Engineer: The target is a CxxC motif-containing protein from Spirochaetales: MNDKKTFPMTCIICPMGCTMEVTTEGEGANRRVVSVTDNGCKRGPEYVEKELLNPTRTLTTTITVQNGDLTVVPVKTAGEVPKNMLLQCMEVIRRATVKAPIKTGDVLLHDILGTGVNVVSCARVNKK

The starting minibinder is: GRKIFEFEIPEDFDGDYFELVYDDNGRLVAIQVGFRISFIFDKDGEVKQIIADEKISKERAKKILKEILEKIKQ

Co-folded model of the target and the binder:
Amino acid sequence: MNDKKTFPMTCIICPMGCTMEVTTEGEGANRRVVSVTDNGCKRGPEYVEKELLNPTRTLTTTITVQNGDLTVVPVKTAGEVPKNMLLQCMEVIRRATVKAPIKTGDVLLHDILGTGVNVVSCARVNKK
Amino acid sequence: GRKIFEFEIPEDFDGDYFELVYDDNGRLVAIQVGFRISFIFDKDGEVKQIIADEKISKERAKKILKEILEKIKQ
């Protein structure tokens, strides 16, 4: 049984959006990039490895507001967090409650799950 | 209150689900789409704010909202 998989990936770093051919081996934690070909720039292989093995994302969501003129406030992470932590981050945020007043940019949760990334308000919520 | 629905969203979102957020009177105040889009509604039920990943246009977000709203009518 061959556990190698070959598939295309489009590089978003390359201005032309080059389609690379990527071969991986293994699964889960043992997954590794064996080859990257047709990369239009030298950063292509680095991008592929990060996106496949350690992808990150900005998280957007809402937090429940106590005593505000709005029931929830939109928030985002002030930076990217590991993609594999998004569900856990969301669970922390779903259980959180913050008190009005809130101003745009306020840090509502510090250093979520030890990521070094704060959760900040995207809106103003006045006290009711 | 929050209700979470697994939903196959067109165009490959991370996390194929949406979440409906209600106030204590049962009024829909927000819709969360996966980890990437939050729709905030005003007291009249109109979209007050859209918070989205920078790679998602407001037009695309509104199309997704329309599909979700049609889904929950059923």

Analyst: Every structure and binding effect here is predicted rather than measured.

Engineer: What does F35D do in a binder loop?

Analyst: It makes a poorer predicted binder. F35 rests against target L59, L86, L87 and M90 and pairs backbones with T60, while the mutant has no reliable pose. A charge probably suits that greasy patch badly.

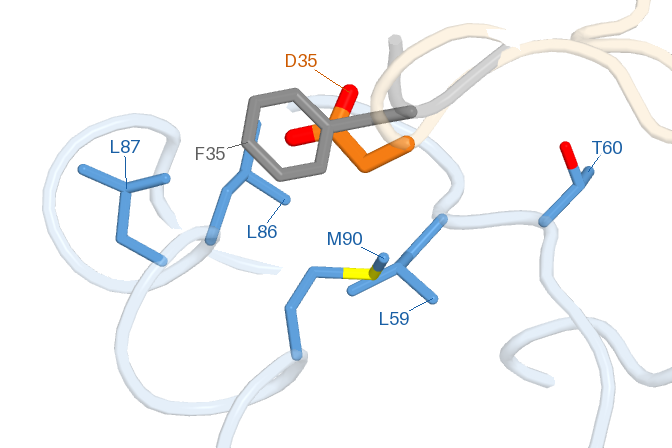
F35D, old side chain gray and new orange, with target L59, T60, L86, L87 and M90 in blue. Throughout, dashed lines are the polar contacts of just the one model drawn; the text counts only contacts that most of the models share.

Engineer: And F35I with S38D, in strand 4?

Analyst: This mutant is also a poorer predicted binder, with uncertain placement. It replaces both the ring and a serine that hydrogen-bonds to the target's T61 backbone, so either swap could be responsible.

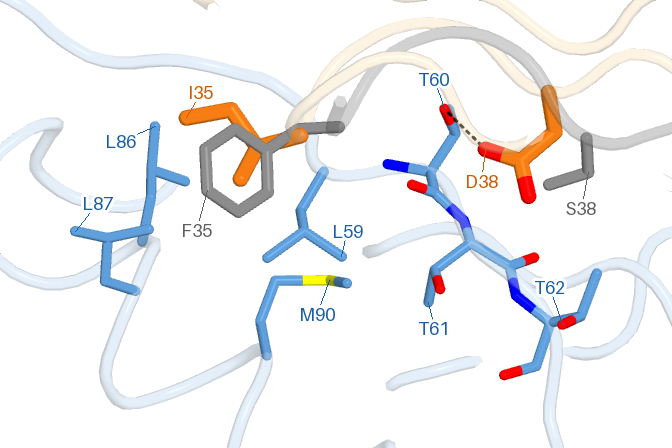
F35I and S38D near target L59, T61, L86 and M90.

Engineer: What about S38D with R36K, on the same strand?

Analyst: Again we get a poorer predicted binder. The backbone of R36 originally bonds to target T60, but the mutant cannot be placed confidently. Lysine keeps the charge, which casts suspicion on the recurring aspartate without isolating it.

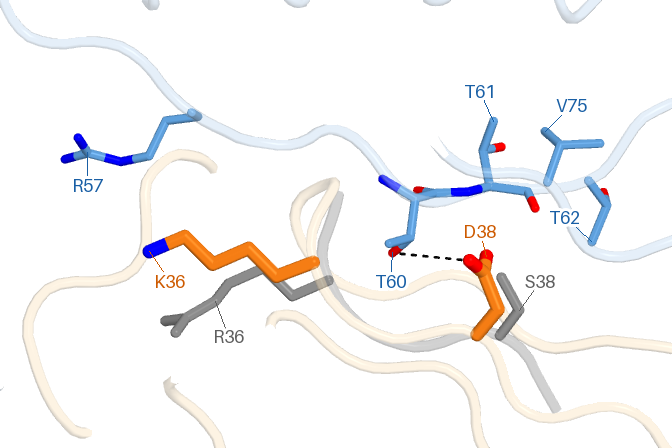
R36K and S38D near target R57, T60 and T61.

Engineer: Does the loop swap D53E matter?

Analyst: Predicted binding hardly changes. Aspartate grazes target T58 and T60, and the longer glutamate merely grazes R57 and T58.

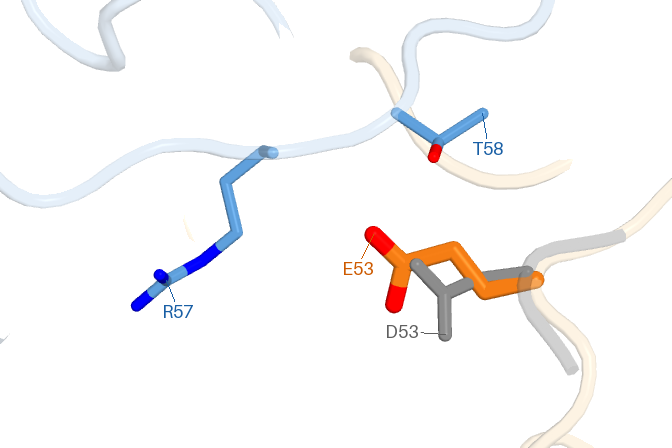
D53E beside target R57 and T58.

Engineer: How about D14T, in another loop?

Analyst: It is a comparable predicted binder. D14 forms salt bridges with target R57 and K83, whereas threonine holds no lasting contact, and binder I4 now meets target R94. The bridges seem dispensable.

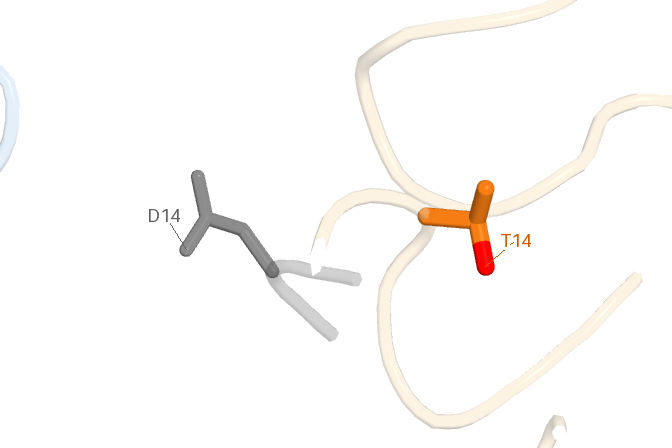
D14T, with the old binder overlaid on the new pose.

Engineer: And K48I, in strand 5?

Analyst: The prediction stays level. Isoleucine settles against target L70, which lysine only brushes, but the hydrophobic contact brings no evident benefit.

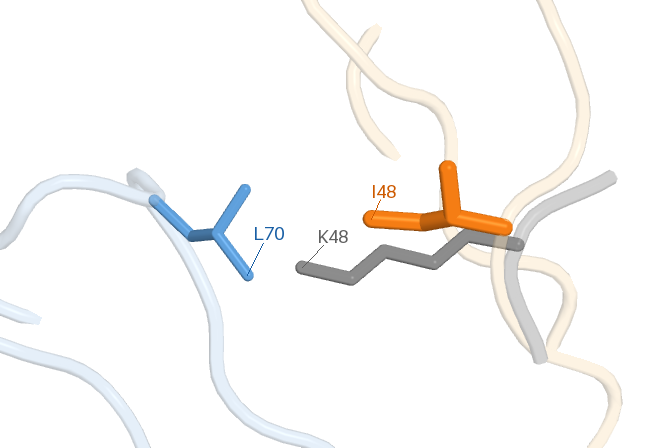
K48I beside target L70.

Engineer: What happens with I40Q, in strand 4?

Analyst: We get a similar predicted binder, so the starting design remains our template. Either side chain lies against target P74. Binder S38 loses its bond to target T61, while binder D53 and K55 reach target T58 and I12.

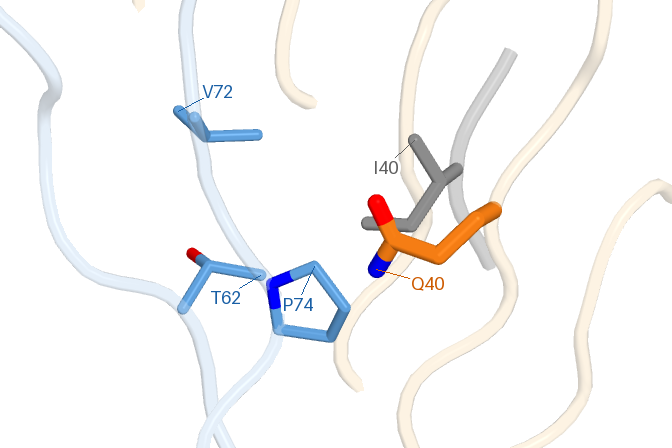
I40Q near target T62, V72 and P74.

Engineer: What about Q32N, in strand 3, together with F35Y?

Analyst: That is a better predicted binder and becomes the template. Q32 bonds to the target's T60 backbone and touches T61; the shorter asparagine bonds to and nestles against T61 and T62. Tyrosine keeps the backbone pairing and target L86, trading L59, L87 and M90 for R57. Binder R36 and I37 lose their bonds to target T60. Neither swap can take the credit alone.

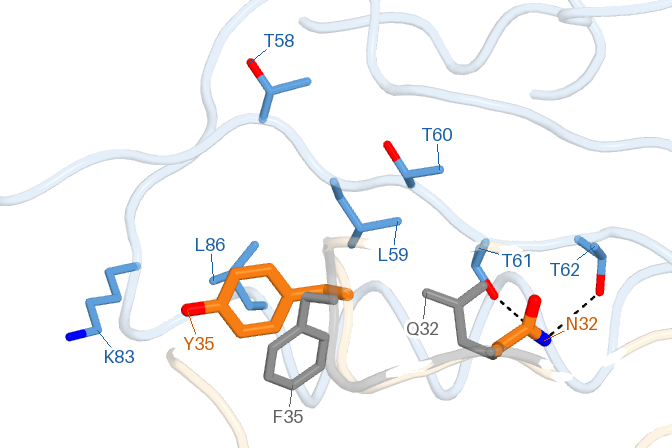
Q32N and F35Y near target T60, T61, T62 and L86.

Engineer: On that template, what does R2V do in strand 1?

Analyst: It leaves predicted binding about the same. Arginine hydrogen-bonds to target T64 and the T62 backbone, while valine makes no stable contact. Binder Y17 gains contact with target M90, perhaps compensating.

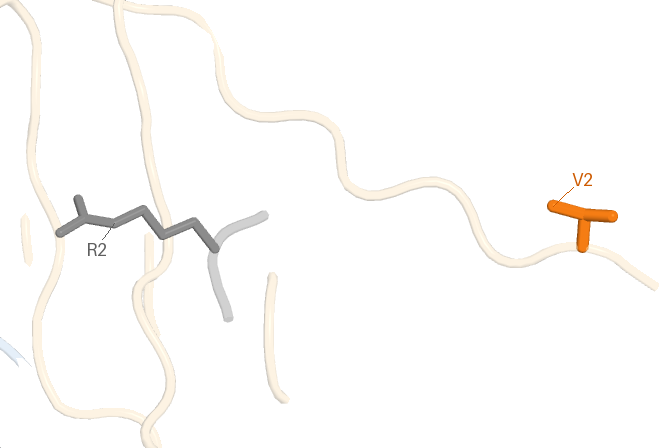
R2V, with the old binder overlaid on the new pose.

Engineer: And R2Y?

Analyst: This too is a comparable predicted binder. Tyrosine also gives up those bonds, while binder D14 leans on target R57, K83 and L86. The arginine appears replaceable.

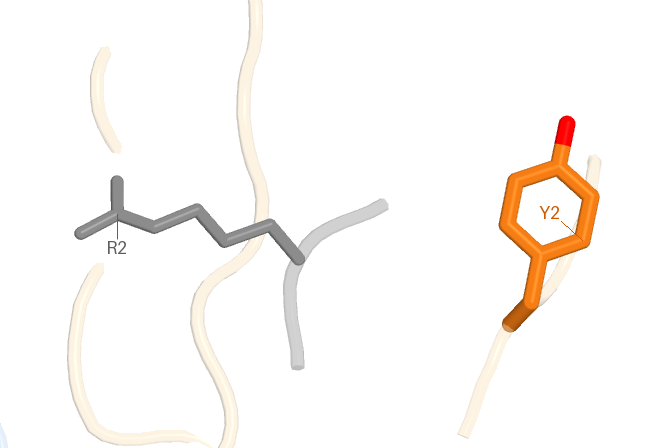
R2Y, with the old binder overlaid on the new pose.

Engineer: How does N32Y fare?

Analyst: It is a far poorer predicted binder. Asparagine's close fit with target T61 and T62 gives way to no dependable pose. A bulky ring probably cannot fit where the small amide sits.

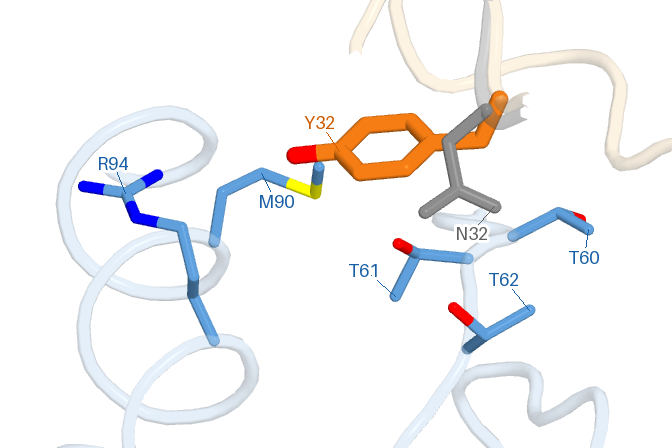
N32Y laid onto the earlier pose, near target T60, T61 and T62.

Engineer: And Y35V?

Analyst: Valine makes a poorer predicted binder. It keeps the backbone pairing with target T60 and the L86 contact, exchanging R57 for L59 and M90. Hydrophobic contact alone seems insufficient; an aromatic ring may fill this space better.

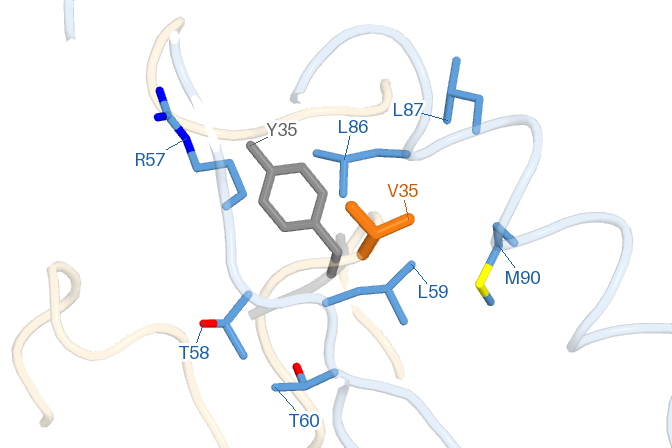
Y35V near target R57, L59, T60, L86 and M90.

Engineer: What about V21L, in strand 2?

Analyst: The mutant is a poorer predicted binder. Both residues only skim target T62 and V72, so local contacts don't explain it. The larger leucine may shift the fit, since binder N32 stops packing against target T62 and binder R2 loses its bond to target T64.

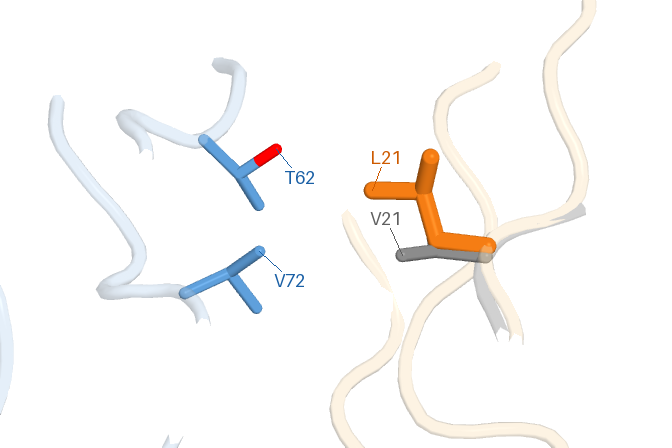
V21L near target T62 and V72, with the old binder overlaid on the new pose.

Engineer: And I51L, in strand 5?

Analyst: Predicted binding holds steady. Leucine covers target T60, P74 and C122 as isoleucine does, and adds V75. Either aliphatic shape seems to serve.

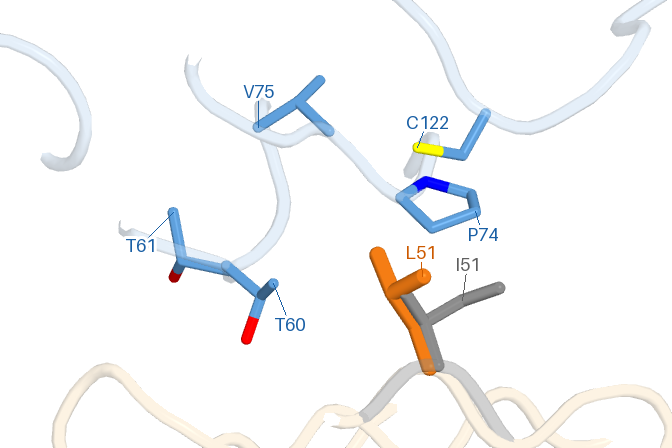
I51L near target T60, P74, V75 and C122.

Engineer: What does R36H do?

Analyst: It gives a similar predicted binder. Arginine lightly touches target T60, and histidine is just as peripheral beside T58 and T60.

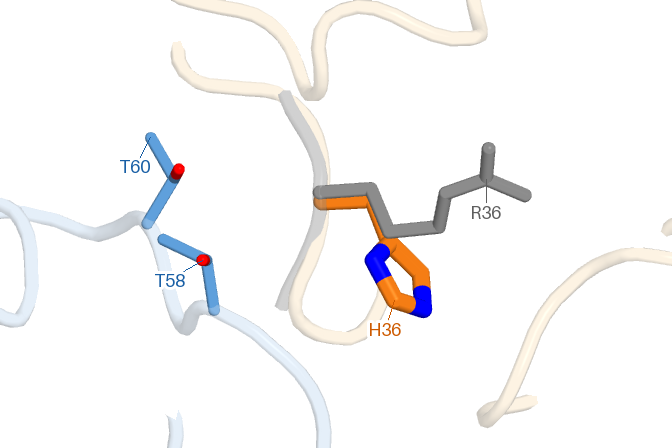
R36H beside target T58 and T60.

Engineer: And S38T?

Analyst: A better predicted binder results, and it becomes the template. Threonine keeps serine's bond to the target's T61 backbone and adds a hydrogen bond and packing with T60. Its extra methyl plausibly fills space while orienting the hydroxyl. Binder Y35 also shifts from target R57 to L87.

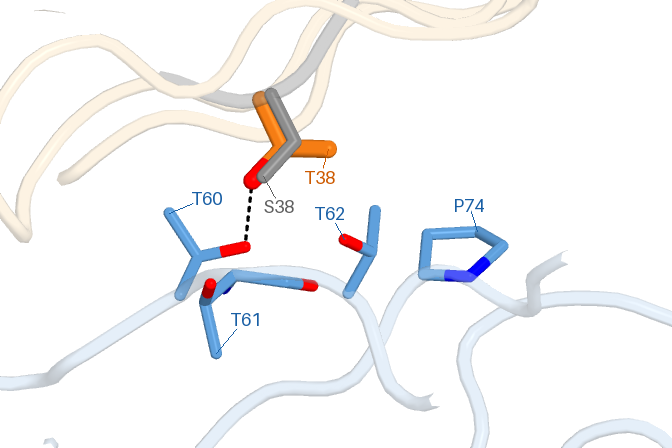
S38T near target T60, T61, T62 and P74.

Engineer: How about D24E, in a loop?

Analyst: The prediction is essentially unchanged. Aspartate has no regular partner, while glutamate reaches target T71 with a hydrogen bond that apparently adds little.

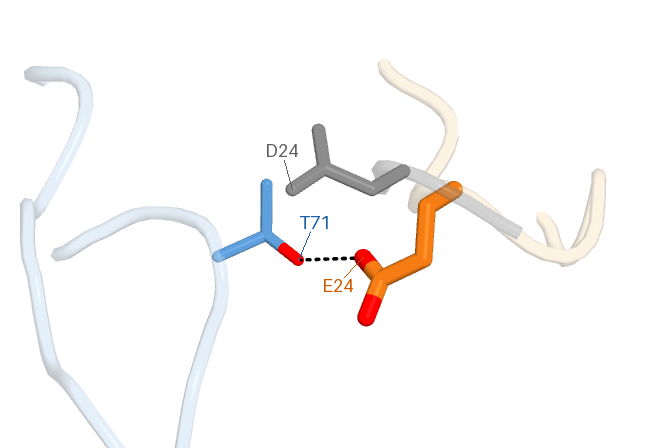
D24E beside target T71.

Engineer: And Y17F, in strand 2?

Analyst: It is a better predicted binder, and the swap is kept. Tyrosine grazes target M90 and R94, phenylalanine only R94, and binder K55 gains a bond to the target's T56 backbone. These contacts don't clearly explain why removing the hydroxyl helps.

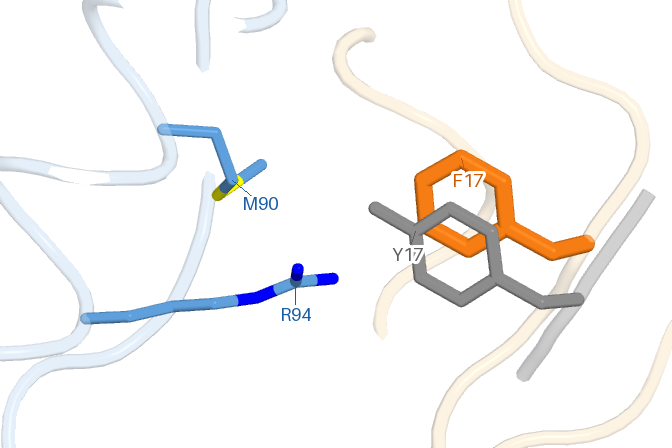
Y17F near target M90 and R94.

Engineer: Which design comes out best overall?

Analyst: The one carrying Y17F, Q32N, F35Y and S38T, a far better predicted binder than the start: GRKIFEFEIPEDFDGDFFELVYDDNGRLVAINVGYRITFIFDKDGEVKQIIADEKISKERAKKILKEILEKIKQ

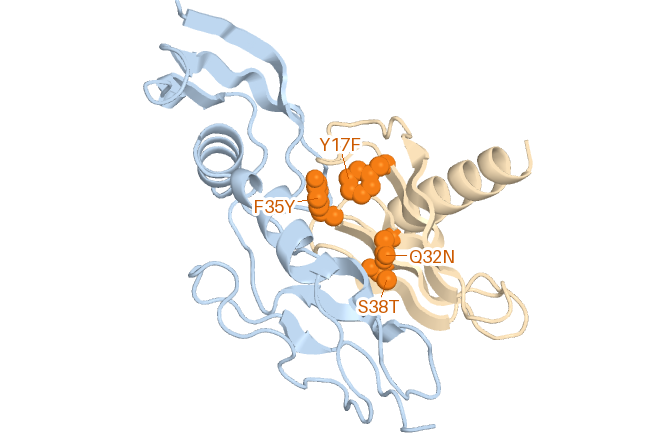
The final complex, target pale blue and binder pale orange, with the changed side chains as orange spheres.

Engineer: What does this target want from a binder?

Analyst: The predictions favor small polar side chains against the target's T60 to T62 strand: asparagine at binder position 32 and threonine at 38, each able to hydrogen-bond while fitting closely. At binder position 35 they favor an aromatic residue that pairs backbones with target T60 and covers L86, L87 and M90. Isoleucine or leucine at binder position 51 suits target P74 and C122, and phenylalanine is preferred to tyrosine at binder position 17.

They disfavor a bulky ring at binder position 32, aspartate or valine at 35, leucine at 21 and possibly aspartate at 38. Contacts gained or lost through swaps at binder positions 2, 14, 24 and 48 make little predicted difference.